# Worked Problems: A Nanobody on the Helical Face of a Dehydrogenase

A tryptophan on a helix, with acidic residues on the helices around it, gives this target site its character. The target is a dehydrogenase from Oceanospirillales, and the sequence shown may be only one domain of it. The binder is a nanobody.

Target sequence: MSDSSVASFQFHRQQLAEFAEKLPVALAEVVQEEQKNELVANLAAACEALDQDHANGWHLAQNWFFSFIGNHPQLTPIVPRDLLWFLGGDCLHFLSDEEIDQFQKVEDKMADDNLSWSDAKRQIFNH

Starting nanobody: QVQLQESGGGLVQAGGSLRLSCAASGNTLSYYPMGWYRQAPGKEREFVAGILRERYTKYADSVKGRFTISRDNAKNTVYLQMNSLKPEDTAVYYCAVNLGASLRYGVGPVYWGQGTQVTVSS

Here is the predicted structure of the unmutated complex.
């Protein structure tokens, strides 16, 4: 696995961990306590699986986000869009063709210019 | 869940061409990157080309300009057109499906075909 491959995975894995950490607070006044606990527990399980078995954990994470947005569309803004791109699969349904094209360019720029994901993203998106 | 079957391999003289096909069964694959990898005897499997949908492509430097990956989502099939073949292209070629949107970076493929032999003689 190349240095760029490791850096991209590490960034997005950390982004996922930060989302999972903030999720209970984001849900606290939005959904019932039982539903919040289920959403939090299932995402934690997907993250743990991802660390142990990339393929299984990847499927669990994809399904979690697809279902989360489908069942709670009002919460779509709390989900990082580059995380949806990275997870792929059905999650790409929530991104425009333009966004997918731009994220591909971010990854290329990381590799070509030896930049972090954040720095490359800033240059591609002007943010 | 996903089964991949490669075809189109064979023996060809240097400078010649081959077209590999990979037929997929199971889930709709348009949202998943698909690609070609190859493994020469005694070497590690290496990335050759990848495609997401019918549009986003990547190639290993060693094949860029000579190989073209394409995809027909209606037939659930990915192709690798190999031109200007060299003896160092000799390998078993594997079709594969990746889960994320990254074409050559990330955790790598999770579903593999059984492979098709390509042999390039001088």
């Amino acid at each position: 696995m190349s240095d760029s491959s490791v850096a991209s995975f590490q960034f997005h894995r950390q982004q996922l961990a930060e989302f999972a950490e903030k999720l209970p607070v984001a849900l606290a006044e939005v959904v019932q306590e039982e539903q919040k606990n289920e959403l939090v527990a299932n995402l934690a399980a997907a993250c743990e699986a991802l660390d142990q078995d990339h393929a299984n954990g990847w499927h669990l994470a994809q399904n979690w986000f697809f279902s989360f947005i489908g069942n709670h569309p009002q919460l779509t803004p709390i989900v990082p869009r580059d995380l949806l791109w990275f997870l792929g699969g059905d999650c790409l349904h929530f991104l425009s063709d333009e966004e997918i094209d731009q994220f591909q360019k971010v990854e290329d720029k990381m590799a070509d210019d030896n930049l972090s994901w954040s720095d490359a993203k800033r240059q591609i998106f002007n943010h | 869940q996903v089964q991949l079957q490669e075809s189109g391999g064979g023996l060809v003289q240097a400078g010649g061409s081959l077209r590999l096909s990979c037929a997929a069964s199971g889930n709709t694959l348009s949202y998943y990157p698909m690609g070609w990898y190859r493994q020469a005897p005694g070497k590690e499997r290496e990335f050759v080309a990848g495609i997401l949908r019918e549009r986003y492509t990547k190639y290993a430097d060693s094949v860029k300009g000579r190989f073209t990956i394409s995809r027909d989502n209606a037939k659930n099939t990915v192709y690798l057109q190999m031109n200007s073949l060299k003896p160092e292209d000799t390998a078993v070629y594997y079709c594969a499906v990746n889960l994320g949107a990254s074409l050559r970076y990330g955790v790598g493929p999770v579903y593999w075909g059984q492979g098709t032999q390509v042999t390039v003689s001088s």

The tryptophan is W58 of the target. Near it lie H54, A55, H59 and Q62; elsewhere in the site are L92, the loop residue G89, and the acidic D97, D101, E107 and D108. The binder meets this surface with its three loops, CDR1, CDR2 and CDR3. Numbering simply counts along each chain, not by an antibody scheme. All structures and binding changes here are a computational model's predictions, not observations.

Each problem compares a design with the baseline, the best design so far by prediction.

1. Problem: The baseline is the starting nanobody. Position 31 is in CDR1. What does Y31→N do to predicted affinity?
Solution: Predicted affinity rises, and N31 joins the baseline. The original Y31 only rests against the target's G89. N31 still touches G89, also reaches L92, and adds a hydrogen bond to H93 and a backbone-to-backbone one with G89. A likely reason is that a small polar side chain suits this polar edge of the site better than a bulky ring.

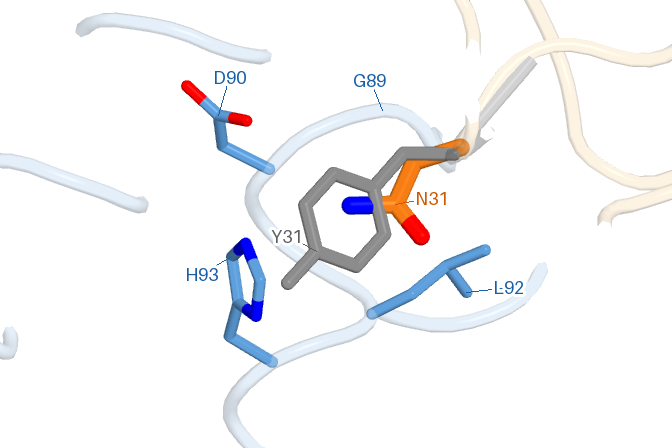
Close-up of Y31→N, with the old side chain in gray, the new one in orange, and target residues G89, D90, L92 and H93 in blue. Dashes in these pictures mark polar contacts in a single prediction; the text follows the consensus of the predictions, so the two can differ.

2. Problem: Two CDR3 positions change together, S102→A + Y105→R. Does the pair improve on the baseline?
Solution: The calculation sees essentially no change, so the baseline stands. S102 gives up its hydrogen bond to the target's E107, and A102 merely lies against that residue. Y105 had touched S4, S5, E107 and A111; R105 instead forms a salt bridge with E107 and hydrogen bonds to S4. Perhaps the new charge pairing offsets the lost hydrogen bond, but the pair cannot show what either change does alone.

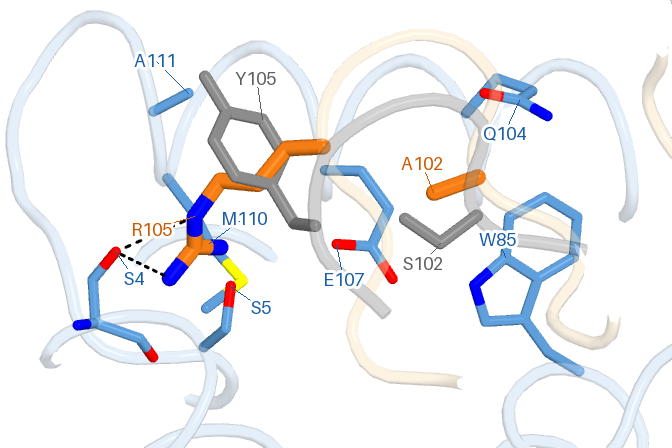
Close-up of S102→A + Y105→R with target residues S4, S5, W85, Q104, E107, M110 and A111.

3. Problem: Position 31 of the binder is now asparagine. How does N31→L fare?
Solution: This change is disfavored by the calculation, and N31 stays. L31 still has neighbors on the target, touching G89, D90 and H93, but the hydrogen bonds to H93 and G89 are gone. The probable cause is polarity: leucine's side chain cannot hydrogen bond, and here it sits beside a histidine and an aspartate.

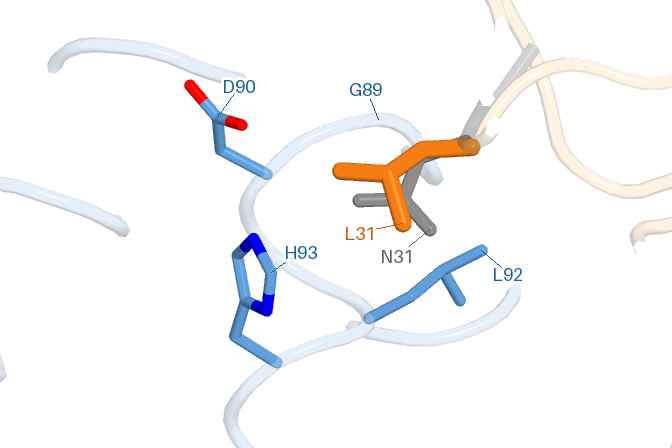
Close-up of N31→L with target residues G89, D90, L92 and H93.

4. Problem: V107 lies late in CDR3. What follows from V107→T, which keeps the size similar but adds a hydroxyl?
Solution: The change is predicted to be tolerated, with affinity about level, and the baseline keeps V107. Valine contacts the target's F9, H54 and W58, whereas T107 touches S5 instead. Meanwhile the binder's P109 moves into contact with H54, A55 and W58. That substitution of one greasy neighbor for another may explain why so little is lost.

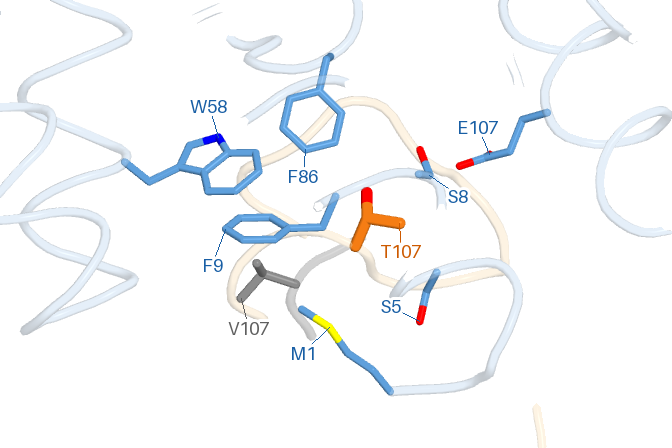
Close-up of V107→T with target residues M1, S5, S8, F9, W58, F86 and E107.

5. Problem: CDR3 takes on two larger hydrophobic side chains, S102→I + L103→F. Is the predicted effect positive or negative?
Solution: Negative, so neither change is kept. The hydrogen bond from S102 to the target's E107 disappears, and I102 lies against F86 and E107 instead. Position 103 makes only slight contact either way. The binder's Y105 also loses its contacts with S4 and E107. Placing a greasy side chain beside an acidic one without replacing the hydrogen bond is a plausible cost, though the two changes are not separated.

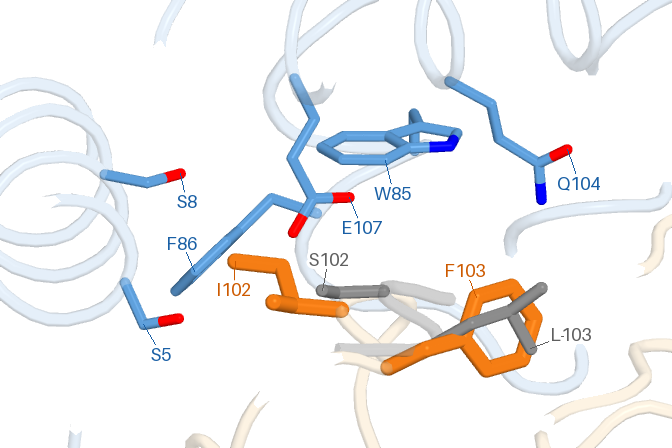
Close-up of S102→I + L103→F with target residues S5, S8, W85, F86, Q104 and E107.

6. Problem: Y32 neighbors N31 in CDR1. What does Y32→H do?
Solution: Predicted affinity hardly moves, and the baseline retains Y32. Tyrosine hydrogen bonds to the target's Q62 and rests on Q62 and G89. H32 makes only light contact with H59, Q62 and G89. The tyrosine's contacts therefore seem to contribute little in this design.

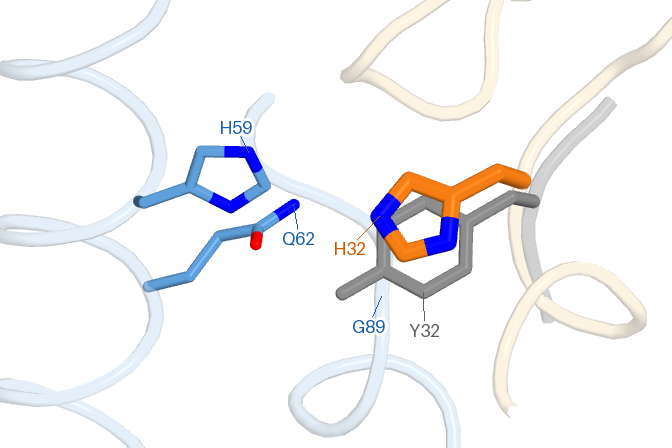
Close-up of Y32→H with target residues H59, Q62 and G89.

7. Problem: L52 in CDR2 is cut back by L52→A. How much does the side chain matter?
Solution: A great deal, by this prediction: affinity drops steeply, and L52 remains. Leucine sits against the target's L92, while A52 has no steady contact with the target at all. The simplest inference is that alanine is too small to fill the space. Some surrounding contacts go too, including those of Y56 with I100 and A101 with L92.

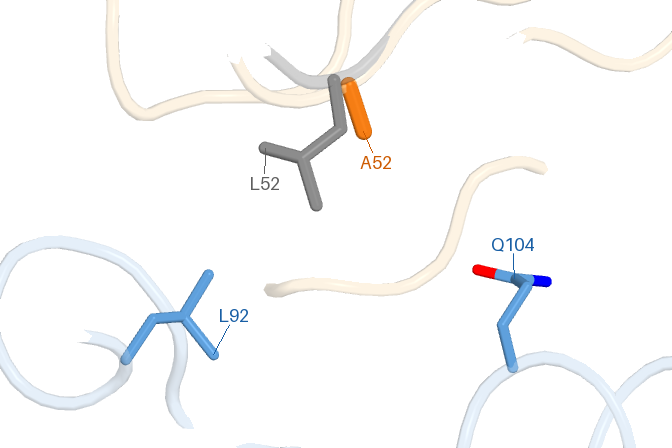
Close-up of L52→A with target residues L92 and Q104.

8. Problem: Two changes at the two ends of CDR3 are made together, N98→Y + Y105→R. What is the result?
Solution: Predicted affinity is higher, and both changes enter the baseline. Position 98 has no steady target contact before or after. Y105 gives up S4, S5, E107 and A111, and R105 keeps only a hydrogen bond from its backbone to S5. Elsewhere, the binder's R53 gains a hydrogen bond to the backbone of L92, and R104 gains one to S4 while lying against E107. V107 loses F9 and W58. These contacts do not clearly explain the gain, nor which change brings it.

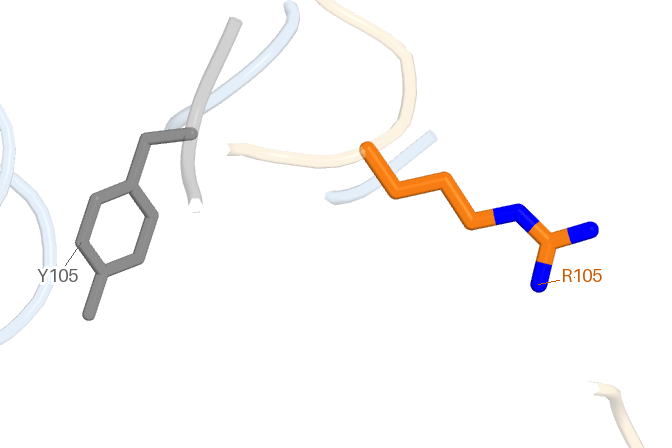
Close-up of Y105→R with the old binder laid onto the new pose, where no target residue is close enough to be drawn.

9. Problem: The baseline now carries N31, Y98 and R105. In CDR2, what comes of L52→I + R53→F?
Solution: The pair is predicted to be damaging, and both original residues stay. I52 still rests on the target's L92. R53, however, forms a salt bridge with D97 and a hydrogen bond to the backbone of L92, and F53 replaces these with contacts to L92 and H93. Losing a positive charge beside an aspartate is the likelier culprit, though the pair leaves this unproven.

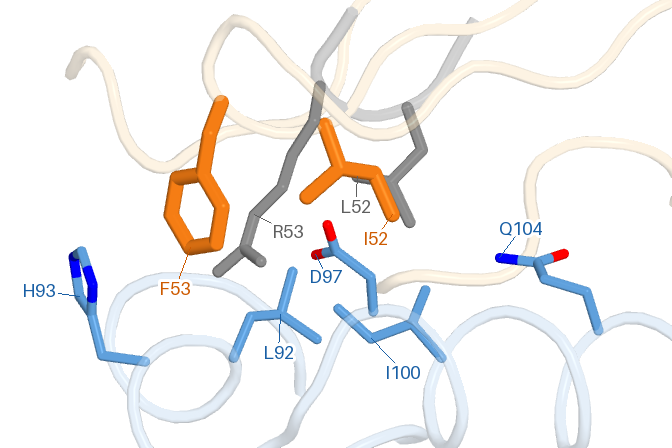
Close-up of L52→I + R53→F with target residues L92, H93, D97, I100 and Q104.

10. Problem: Y32→H returns, now with a CDR3 partner, L103→S. Does the pair hold its ground?
Solution: No, it is disfavored by the calculation, and the baseline is unchanged. H32 keeps contact with the target's G89 but loses the hydrogen bond to Q62. Position 103 has only slight contact before and after. Nearby, A101 loses its backbone hydrogen bond to Q104, and R104 exchanges its hydrogen bond to S4 for a salt bridge with D108. Since Y32→H alone is neutral on the earlier baseline, the cause may lie in L103→S, the combination or the altered background.

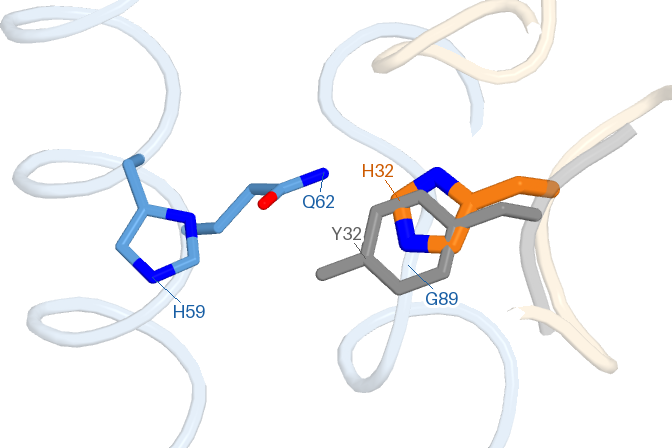
Close-up of Y32→H with target residues H59, Q62 and G89.

11. Problem: G106 is a flexible point in CDR3. What does G106→P cost or gain?
Solution: It costs heavily in predicted affinity, and glycine stays. Position 106 itself only grazes the target, near M1 and S5 before and S5 after. The larger shifts are elsewhere: A101 loses its backbone-to-backbone hydrogen bond with F86, and R104 gives up S4 and E107, though it gains salt bridges with D108 and D112. Proline's rigidity probably disturbs the shape of the loop.

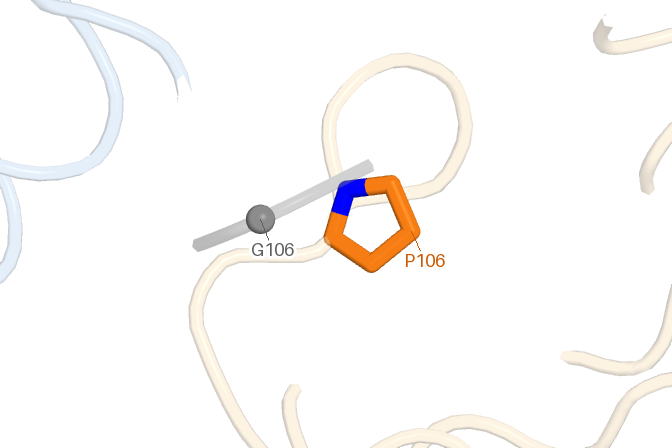
Close-up of G106→P with the old binder laid onto the new pose, where no target residue is close enough to be drawn.

12. Problem: L99 opens the contact surface of CDR3. Can a larger aromatic side chain serve, as in L99→F?
Solution: Predicted affinity is far lower, so L99 is kept. Leucine lies against A55, W58 and H59 of the target, and its backbone hydrogen bonds to Q62. F99 still touches A55 and W58 but loses both H59 and the Q62 bond. The ring may simply be too large for this spot.

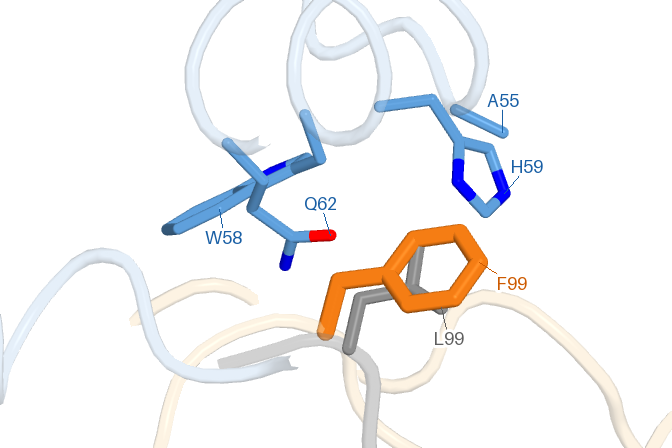
Close-up of L99→F with target residues A55, W58, H59 and Q62.

13. Problem: Y32→H is now joined by a charge reversal in CDR2, R53→E. What is expected?
Solution: A severe loss is predicted, and the baseline keeps Y32 and R53. The salt bridge from R53 to the target's D97 and the hydrogen bond to the backbone of L92 both vanish, leaving E53 with a slight touch on L92. H32 also loses its hydrogen bond to Q62. A negative charge in an acidic neighborhood is the plausible main fault, although the pair does not isolate it.

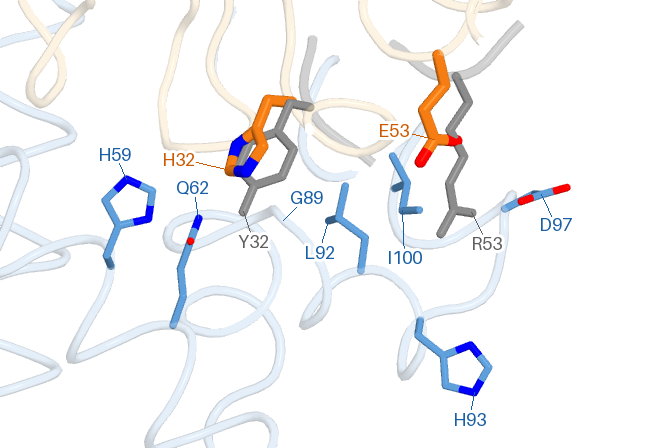
Close-up of Y32→H + R53→E with target residues H59, Q62, G89, L92, H93, D97 and I100.

14. Problem: R104 sits near the tip of CDR3. Is R104→K, which preserves the positive charge, a fair exchange?
Solution: It is predicted to be tolerated, with no real change in affinity, and R104 stays in the baseline. Arginine hydrogen bonds to S2 and S4 of the target and lies against E107. K104 loses the two serines but remains against E107. Keeping a positive charge by that glutamate may be what matters most here.

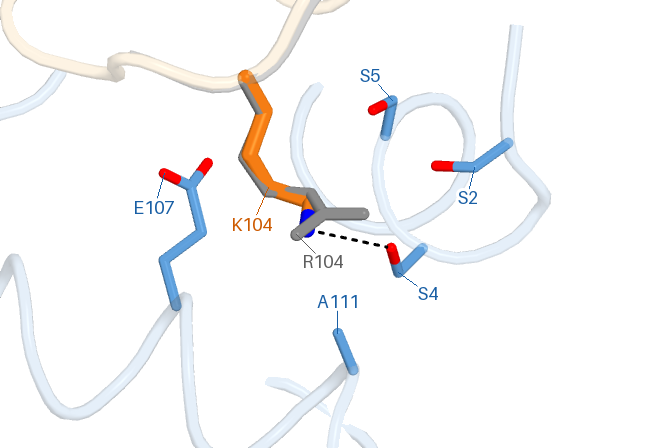
Close-up of R104→K with target residues S2, S4, S5, E107 and A111.

15. Problem: S102→D puts an acid in the middle of CDR3. How does the model judge it?
Solution: Very harshly: the predicted effect is strongly negative, and S102 remains. Serine hydrogen bonds to the target's E107. D102 sits close to E107 and D108, which carry the same charge, so repulsion is the natural inference. R104 does form salt bridges with D108 and D112, but it loses S4 and E107, and A101 loses its backbone bond with F86.

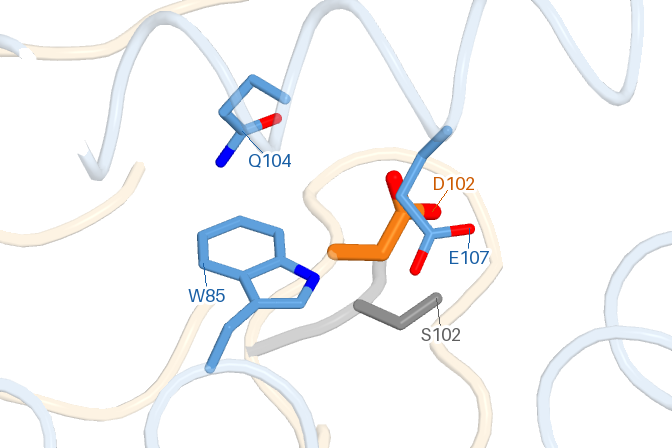
Close-up of S102→D with target residues W85, Q104 and E107.

16. Problem: Two CDR3 side chains grow at once, A101→L + Y111→W. Is there room?
Solution: Apparently not, since predicted affinity falls sharply and the baseline is retained. A101 rests on W85 and makes backbone hydrogen bonds with F86 and Q104, while Y111 hydrogen bonds to H59. For the new pair the model gives no dependable placement, so its contacts cannot be read. Excess bulk is a reasonable guess, but which change is to blame stays open.

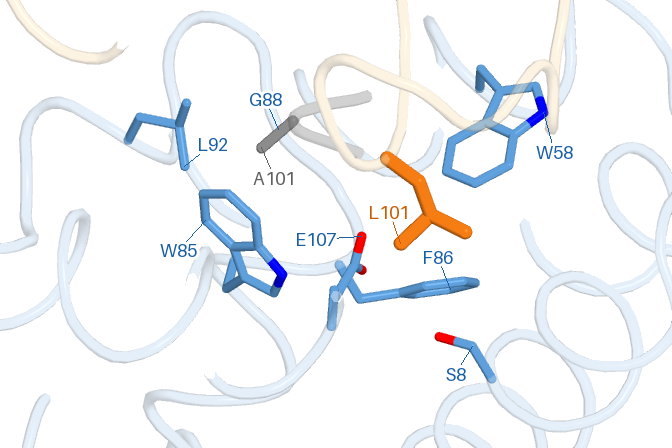
Close-up of A101→L with target residues S8, W58, W85, F86, G88, L92 and E107.

17. Problem: Two arginines arrive together, L52→R in CDR2 and G100→R in CDR3. Does added positive charge help against this acidic site?
Solution: Not here: the pair is predicted to be highly damaging, and neither change is carried forward. R52 reaches W85, I100 and Q104 but gives up L92, and R100 lies against W58. Meanwhile A101 loses its backbone hydrogen bonds to F86 and Q104. Two long, charged side chains probably fit poorly where a leucine and a glycine sat, though their shares cannot be divided.

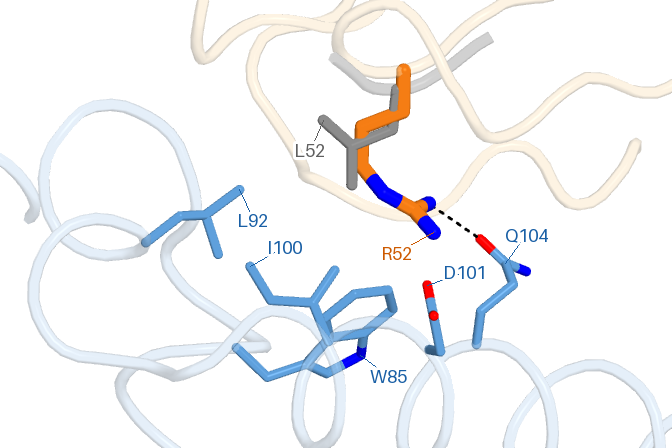
Close-up of L52→R with target residues W85, L92, I100, D101 and Q104.

The baseline left standing is the best design overall: the starting nanobody with Y31→N, N98→Y and Y105→R. Its predicted affinity is far higher than the start's.

Final design: QVQLQESGGGLVQAGGSLRLSCAASGNTLSNYPMGWYRQAPGKEREFVAGILRERYTKYADSVKGRFTISRDNAKNTVYLQMNSLKPEDTAVYYCAVYLGASLRRGVGPVYWGQGTQVTVSS

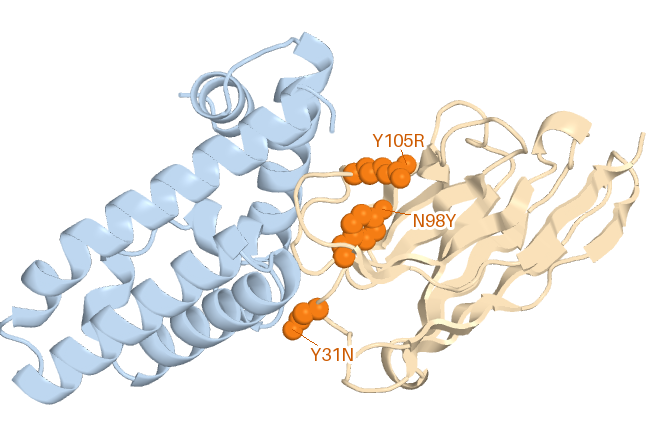
The whole final complex, with the target in pale blue, the binder in pale orange, and the side chains that differ from the start as orange spheres.

What does this target want from a binder? The predictions favor a hydrophobic side chain of the right size at two positions: L52 against the target's L92, and L99 against A55, W58 and H59. Alanine at 52 and phenylalanine at 99 are each heavily disfavored on their own. At position 31, by G89 and H93, small and polar asparagine is preferred to both tyrosine and leucine.

The acidic residues call for positive charge in specific places. R53 pairs with D97, and both pairs of changes that remove it score worse. At 104, arginine and lysine do about equally well beside E107. In the final model R55 and K58 also form salt bridges with acidic residues, though neither was varied.

Position 102 suits a small, uncharged side chain. Serine bonds to E107, aspartate is strongly disfavored, and alanine appears only in a neutral pair. G106 should stay flexible, and the predictions advise against proline there. A101 probably needs to stay small, but that rests on one paired change. Positions 32 and 107 look more forgiving, as histidine and threonine are each tolerated alone in an earlier baseline. The gain from N98→Y + Y105→R is best treated as belonging to the pair, with its cause unresolved.